Student: The target is ferrous iron transport protein A from Gordonia. Its site combines a helical patch with strands and their neighboring loops.

Target sequence: MSESAQHTTTSADADGPARIRRSTLDRVHPGHTATVVGISGNAEPHVAHRLAVMGLVRGTEVTVLRAAPLRDPRQYRFRDTSICLRGAQTSLIEVDIDEPAGAAS

Starting minibinder sequence: SMRKVDIIVLIEDPEGFVYFEIVAEAEVSDEFLEELKKYGIGVDEDANPWVYENQVEILINVMKKYEVDEELAKEILEEVEELKKRLQ

Co-folded model of the target and the binder:
């Protein structure tokens, strides 16, 4: 019978700093913010270029605002602009999400 | 009873990007919103109708039926034209 002698954990999700989670923009909940890492290589080049010209480039913070009925498309805000994007496009936008371990919730 | 809503218009361009604009704020009855739903114009969690470009004519007709301000209908049509120009 193994004792839980390992109650002192070094896991980052115990009391450590916030975890960065890699995800896609379509999976970010309304009211939350994520940071763009890049556009998937599966994106058609002209779509990727258009997203980049709008400012959806590495380092850009994007906030999910409102959603249409049935939750697609959704409105996103970044760099003093906003646009609605469908999940077909936002699933191609890779993001980092800050998920504080033991967030004050 | 009346509630204040944002009327939202969507235009999808040939590449599938969807442009969004709050084209009007209106006070509307529940009956007005239910009529829009009959024609497939959905509302979000705050009861704001989201109207695709091809449903704008339906919106205008329902606004007229429920005596919503004609200047508002004119503004909606102008905003739709401006959104279409941005897609070109």
């Amino acid at each position: 019978m193994s004792e839980s002698a390992q109650h002192t954990t070094t896991s980052a999700d115990a009391d450590g700093p916030a975890r960065i989670r890699r995800s896609t923009l379509d999976r970010v909940h309304p009211g939350h913010t994520a940071t763009v890492v890049g556009i998937s290589g599966n994106a058609e080049p002209h779509v990727a270029h258009r997203l980049a010209v709008m400012g959806l480039v590495r380092g850009t913070e994007v906030t999910v605002l409102r959603a249409a009925p049935l939750r697609d498309p959704r409105q996103y805000r970044f760099r003093d602009t906003s646009i609605c994007l469908r999940g077909a496009q936002t699933s191609l936008i890779e993001v980092d999400i800050d998920e504080p371990a033991g967030a004050a919730s | 009873s009346m509630r204040k809503v944002d009327i939202i218009v969507l235009i999808e361009d040939p590449e599938g990007f969807v442009y969004f604009e709050i084209v009007a704020e209106a006070e509307v009855s529940d009956e007005f919103l239910e009529e829009l739903k009959k024609y497939g114009i959905g509302v979000d969690e705050d009861a704001n109708p989201w109207v695709y470009e091809n449903q704008v004519e339906i919106l205008i007709n329902v606004m007229k039926k429920y005596e919503v301000d004609e200047e508002l209908a004119k503004e909606i049509l102008e905003e739709v034209e401006e959104l279409k120009k941005r897609l070109q």

How should I read the results?

Tutor: Every structure and every shift in binding is a computed prediction, with no measurement behind it. Each design is compared with its parent, the best design up to that point.

Student: Binder Trp50, on the third strand, lies against target Arg66, Ala67, Ala68, Pro69 and Cys84. Does Trp50 to Tyr make the association less stable?

Tutor: Yes, it is predicted to be less stable, so Trp stays. The variant cannot be placed reliably, leaving its contacts unknown. Tyrosine's single ring probably covers less of this broad patch than the indole does.

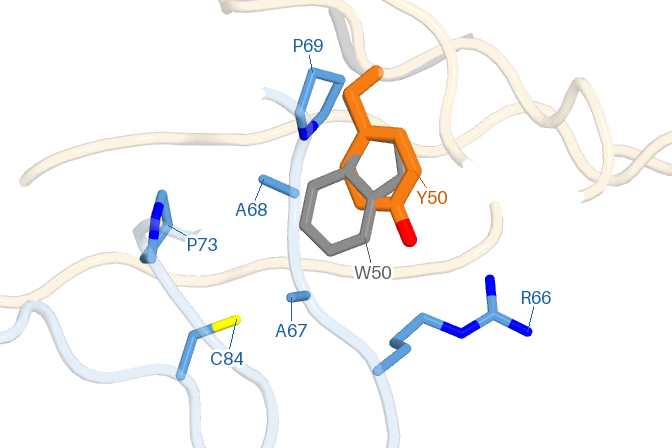
Binder Trp50 to Tyr near target Arg66, Ala67, Ala68, Pro69 and Cys84, with the old side chain gray, the new one orange and target residues blue. Only one of the repeated predictions is pictured each time, with dashes for its possible hydrogen bonds; the description keeps to bonds found in a majority of the models.

Student: Suppose I'm deciding whether to order Trp50 to Leu, at that same patch. Does it bind better or worse than the parent?

Tutor: Far worse; predicted binding drops sharply. Again there is no trustworthy bound structure. Leucine is smaller still and not aromatic, suggesting that the patch needs a wide, flat surface.

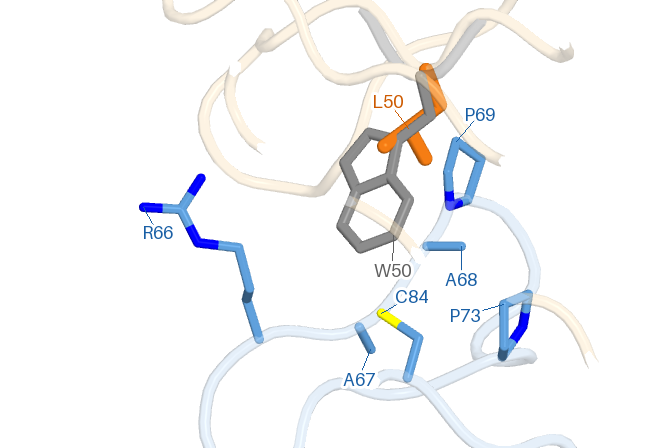
Binder Trp50 to Leu, overlaid on the parent's pose, near target Arg66, Ala67, Ala68, Pro69 and Cys84.

Student: Binder loop residue Asp13 forms a salt bridge with target Arg50. Is Asp13 to Glu harmful or helpful?

Tutor: Very helpful, by prediction, and this becomes the parent. Glu13 keeps the bridge. Binder Gly16 gains a backbone hydrogen bond to target Arg86, while binder Val18 and Asp6 pack against target Met54 and Arg66, respectively. Some contacts go, including binder Tyr19's hydrogen bond to target Arg50. The extra methylene may let the loop settle better while keeping the charges paired.

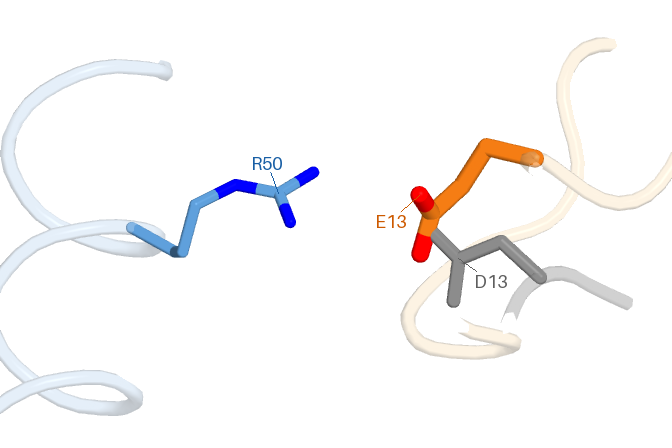
Binder Asp13 to Glu beside target Arg50.

Student: On the binder's second strand, Glu21 hydrogen-bonds to target Gln75 and Ser82 and also touches Cys84. Does Glu21 to Pro destabilize the association?

Tutor: No, the modelled association becomes much more stable, and Pro21 is carried forward. It gives up those hydrogen bonds and sits against target Ser82, Ile83 and Cys84. Its compact ring plausibly fits this target strand closely while restraining the binder's backbone.

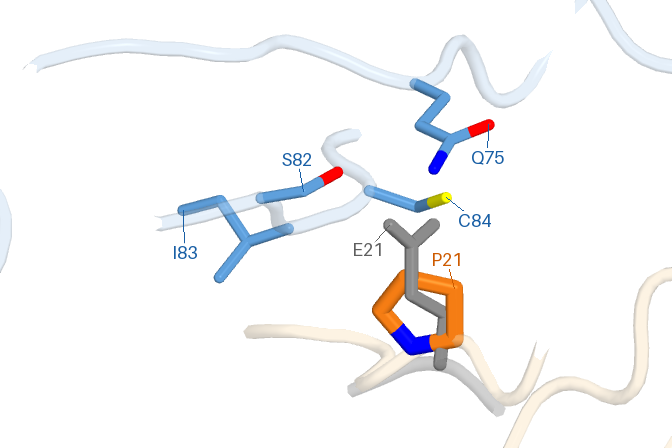
Binder Glu21 to Pro with target Gln75, Ser82, Ile83 and Cys84.

Student: Binder Asn48, in a loop, only grazes target Arg66. If I order Asn48 to Leu, should I expect better or worse binding?

Tutor: Worse; computed binding drops, so the parent stands. Leucine does pack against target Arg66, but binder Trp50 loses contact with target Cys84. The added packing may come at the cost of disturbing that tryptophan.

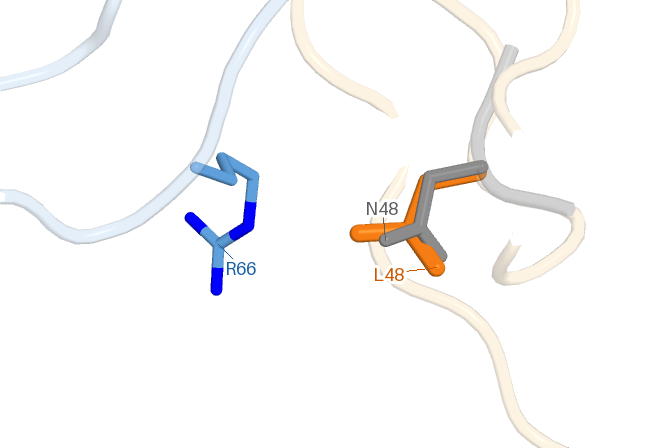
Binder Asn48 to Leu beside target Arg66.

Student: Binder Phe20, on the second strand, rests on target Ile83, and binder loop residue Val43 brushes target Pro69. Are Phe20 to Leu and Val43 to Ile together harmful or helpful?

Tutor: Neither, according to the prediction, and the parent is kept. Leu20 hardly reaches target Ile83, and Ile43 remains at the fringe of target Pro69. Both mutations may matter little, or their effects may cancel.

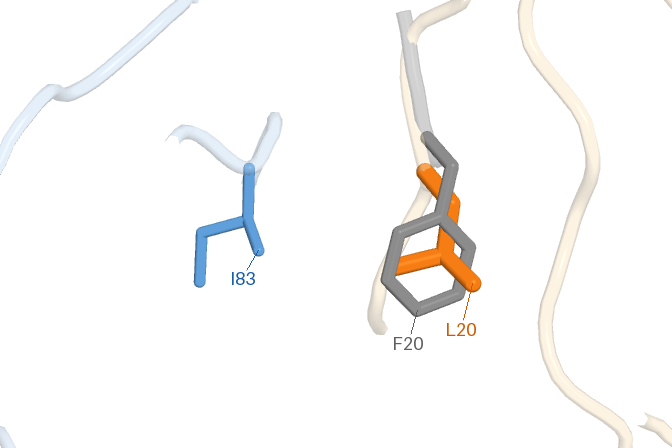
Binder Phe20 to Leu beside target Ile83.

Student: Binder Pro21 sits on target Ser82, Ile83 and Cys84. Does Pro21 to Met make the complex less stable?

Tutor: Yes, it is predicted to be far less stable, so Pro stays. Methionine touches target Gln75 and Cys84 but leaves Ser82 and Ile83. Like glutamate it is long and flexible, which supports the idea that a compact, rigid residue fits here.

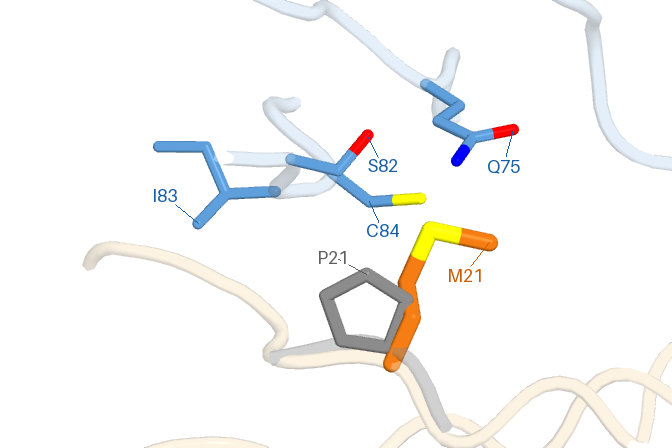
Binder Pro21 to Met with target Gln75, Ser82, Ile83 and Cys84.

Student: Binder loop residue Asp44 skims target Arg66, Ala67 and Pro69. I'm considering ordering Asp44 to Tyr. Better or worse than the parent?

Tutor: Much worse in expected binding, and it is dropped. Tyrosine lies against target Pro69, while binder Val18 loses contact with target Ile83. A bulky ring at this edge may shift the binder, and it also removes a negative charge near target Arg66.

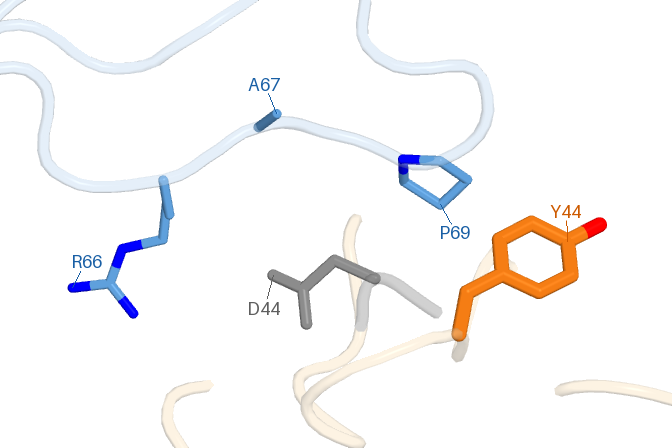
Binder Asp44 to Tyr near target Arg66, Ala67 and Pro69.

Student: Back to binder Phe20, on target Ile83, and binder Val43, near target Pro69. Is Phe20 to Trp with Val43 to Ala harmful or helpful?

Tutor: Helpful, the prediction suggests, and both enter the parent. Trp20 spans target Met54 and Ile83, while Ala43 scarcely meets target Pro69. Binder Tyr52 gains a hydrogen bond to target Arg86, and binder Glu15 loses its salt bridge to target Arg50. The larger ring could usefully link helix and strand, but this design alone cannot separate the two mutations.

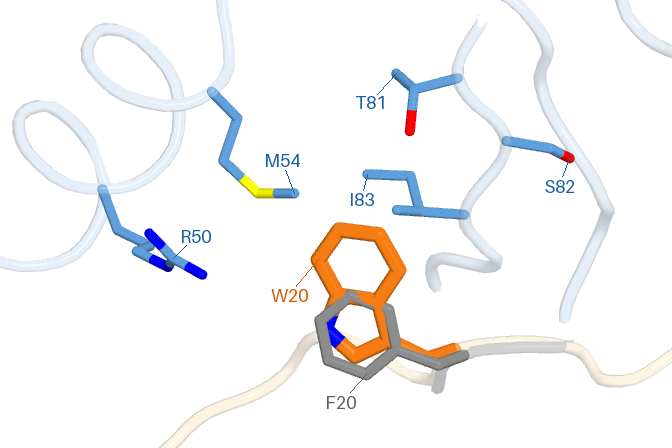
Binder Phe20 to Trp with target Arg50, Met54, Thr81, Ser82 and Ile83.

Student: Leu10, on the binder's first strand, contacts target Cys84. Does Leu10 to Glu make the association less stable?

Tutor: Yes, computed stability falls, so Leu remains. Glutamate still touches target Cys84; binder Trp50 gains contact with target Arg74, and binder Tyr52 loses its hydrogen bond. The likely cost is partly burying a charge where a nonpolar side chain fits.

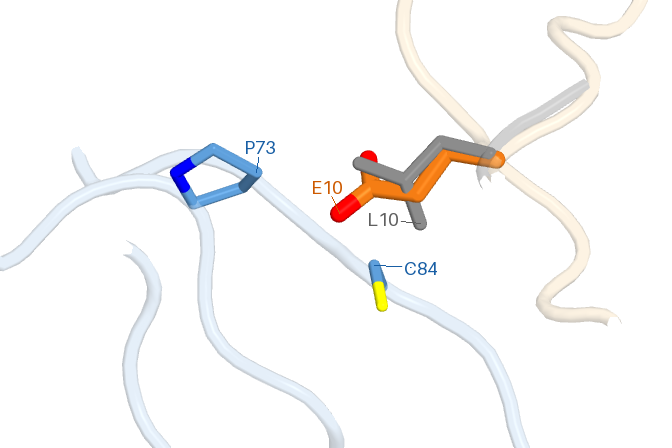
Binder Leu10 to Glu near target Pro73 and Cys84.

Student: Binder Asp6, on the first strand, forms a salt bridge with target Arg66. Binder loop residue Phe17 nestles among target Val47, Arg50, Leu51, Leu85 and Gln89. If I order Asp6 to Asn with Phe17 to Val, is binding better or worse?

Tutor: Neither; predicted binding is about the same, and the parent stays. Asn6 loses the bridge, Val17 retains only target Val47, Arg50 and Leu51, and binder Val18 leaves target Met54. The contacts don't explain why these losses cost so little.

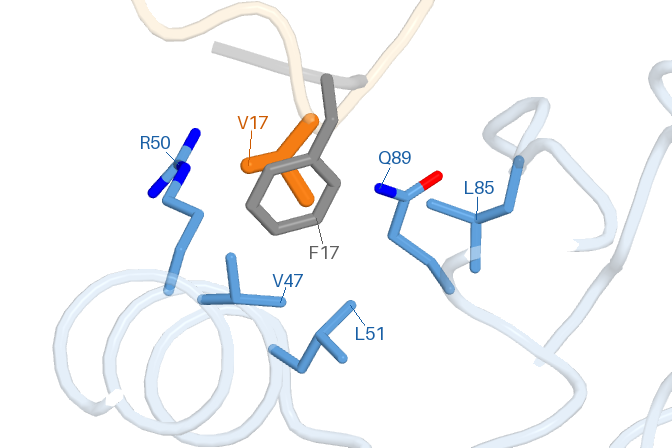
Binder Phe17 to Val among target Val47, Arg50, Leu51, Leu85 and Gln89.

Student: Binder Asp44 makes only glancing contact with target Arg66, Ala67 and Pro69. Is Asp44 to Glu harmful or helpful?

Tutor: Harmful, as modelled, so Asp is retained. Glutamate finds no lasting contact with the target despite having the same charge. Since tyrosine also does worse, this loop may need a short side chain, though such faint contacts leave the reason uncertain.

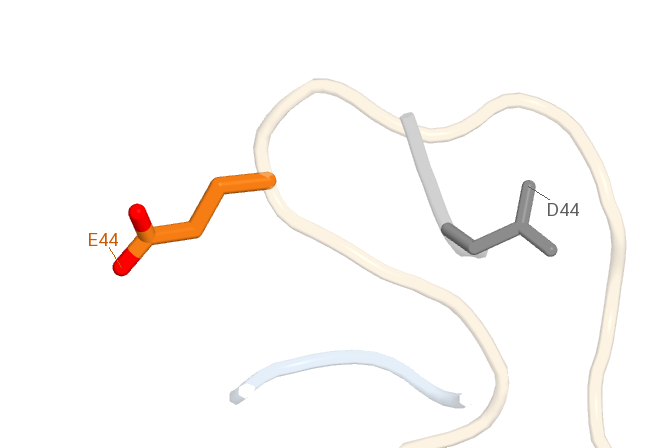
Binder Asp44 to Glu, with the parent overlaid on the new pose and no target residue close enough to draw.

Student: Binder Glu13 pairs with target Arg50, and binder loop residue Gly42 just reaches target Pro69. Do Glu13 to Lys and Gly42 to Asn destabilize the association?

Tutor: Yes, it is predicted to be less stable, and neither is kept. Lys13 puts a positive charge beside target Arg50, Asn42 presses against target Pro69, and binder Trp20 loses target Met54. Repulsion is a plausible cause, but replacing a flexible glycine could contribute too.

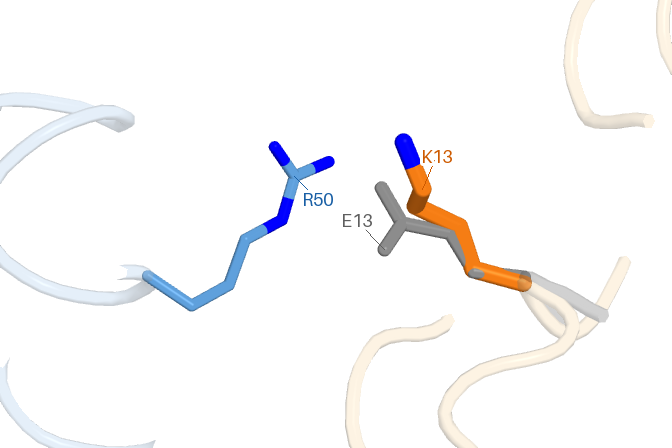
Binder Glu13 to Lys beside target Arg50.

Student: Binder Ala43 has only slight contact with target Pro69. Would ordering the reversal, Ala43 to Val, get me better or worse binding?

Tutor: Neither; expected binding is about the same, so the parent keeps Ala. Valine is equally peripheral, which points to Trp20 as the source of the earlier paired gain. Binder Tyr52's hydrogen bond to target Arg86 disappears, suggesting that it contributes little.

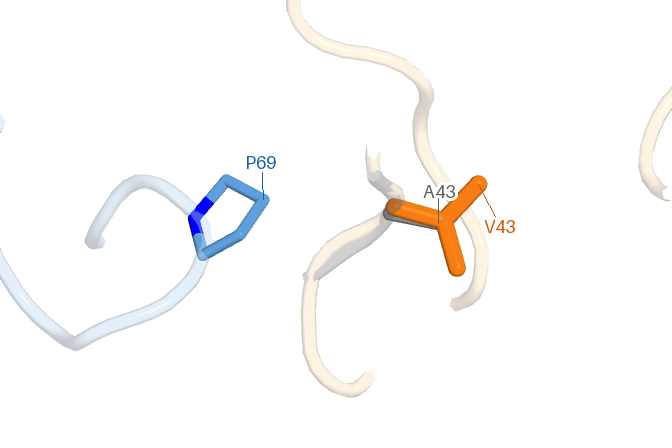
Binder Ala43 to Val beside target Pro69.

Student: Binder Asp6 still pairs with target Arg66. Is Asp6 to Glu harmful or helpful?

Tutor: Neither, by prediction, and the parent is unchanged. Glutamate preserves the salt bridge. With asparagine also tolerated alongside another mutation, this position seems permissive.

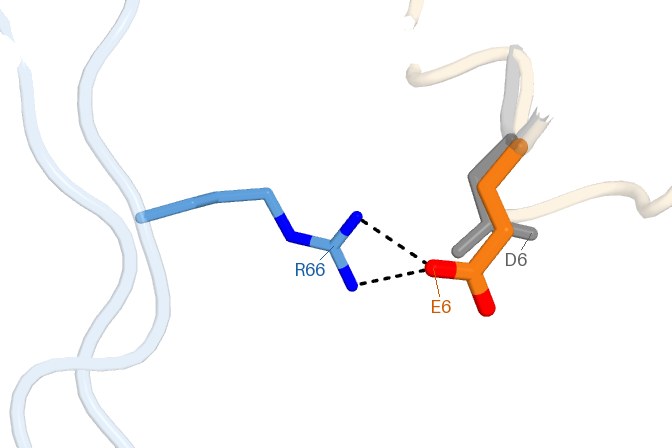
Binder Asp6 to Glu beside target Arg66.

Student: Binder Tyr19, on the second strand, shares a backbone hydrogen bond with target Cys84, hydrogen-bonds to target Arg86 and packs against both. Binder Trp50 covers target Arg66 through Pro69, plus Cys84. Do Tyr19 to Val and Trp50 to Gln make the association less stable?

Tutor: Yes, computed stability falls steeply, and the parent stands. No reliable bound arrangement emerges. Losing both aromatic surfaces probably removes much of the packing. That fits the other Trp50 mutations, but Tyr19's share cannot be isolated.

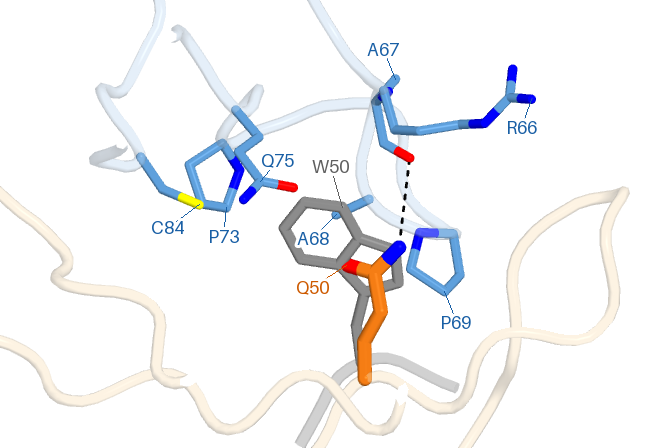
Binder Trp50 to Gln near target Arg66, Ala67, Ala68, Pro69, Gln75 and Cys84.

Student: Which design is best overall?

Tutor: The one carrying Asp13 to Glu, Glu21 to Pro, Phe20 to Trp and Val43 to Ala. It is predicted to bind far better than the start, with a confidently modelled interface.

Final sequence: SMRKVDIIVLIEEPEGFVYWPIVAEAEVSDEFLEELKKYGIGADEDANPWVYENQVEILINVMKKYEVDEELAKEILEEVEELKKRLQ

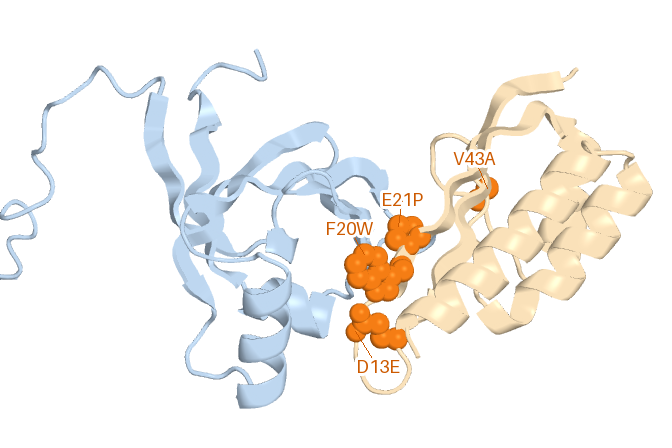
The whole final complex, with the target pale blue, the binder pale orange and side chains that differ from the start as orange spheres.

Student: What does this target want from a binder?

Tutor: The predictions favor a binder strand fitted against target Ser82 to Cys84, with Tyr19 pairing backbones, compact Pro21 packing closely and large Trp20 reaching across to target Met54. They also favor the broad ring of binder Trp50 over target Arg66 to Pro69, the longer acid Glu13 facing target Arg50, and nonpolar Leu10 beside target Cys84. Binder Phe17 and Val18 add hydrophobic cover on the helical patch, though position 17, like 6 and 43, appears to tolerate some change.

They disfavor shrinking binder Trp50, putting long flexible side chains at 21, burying an acid at 10 and, probably, placing a positive charge at 13. At the binder's rim they favor keeping Asp44 and Asn48, where even replacements that add packing weaken predicted binding.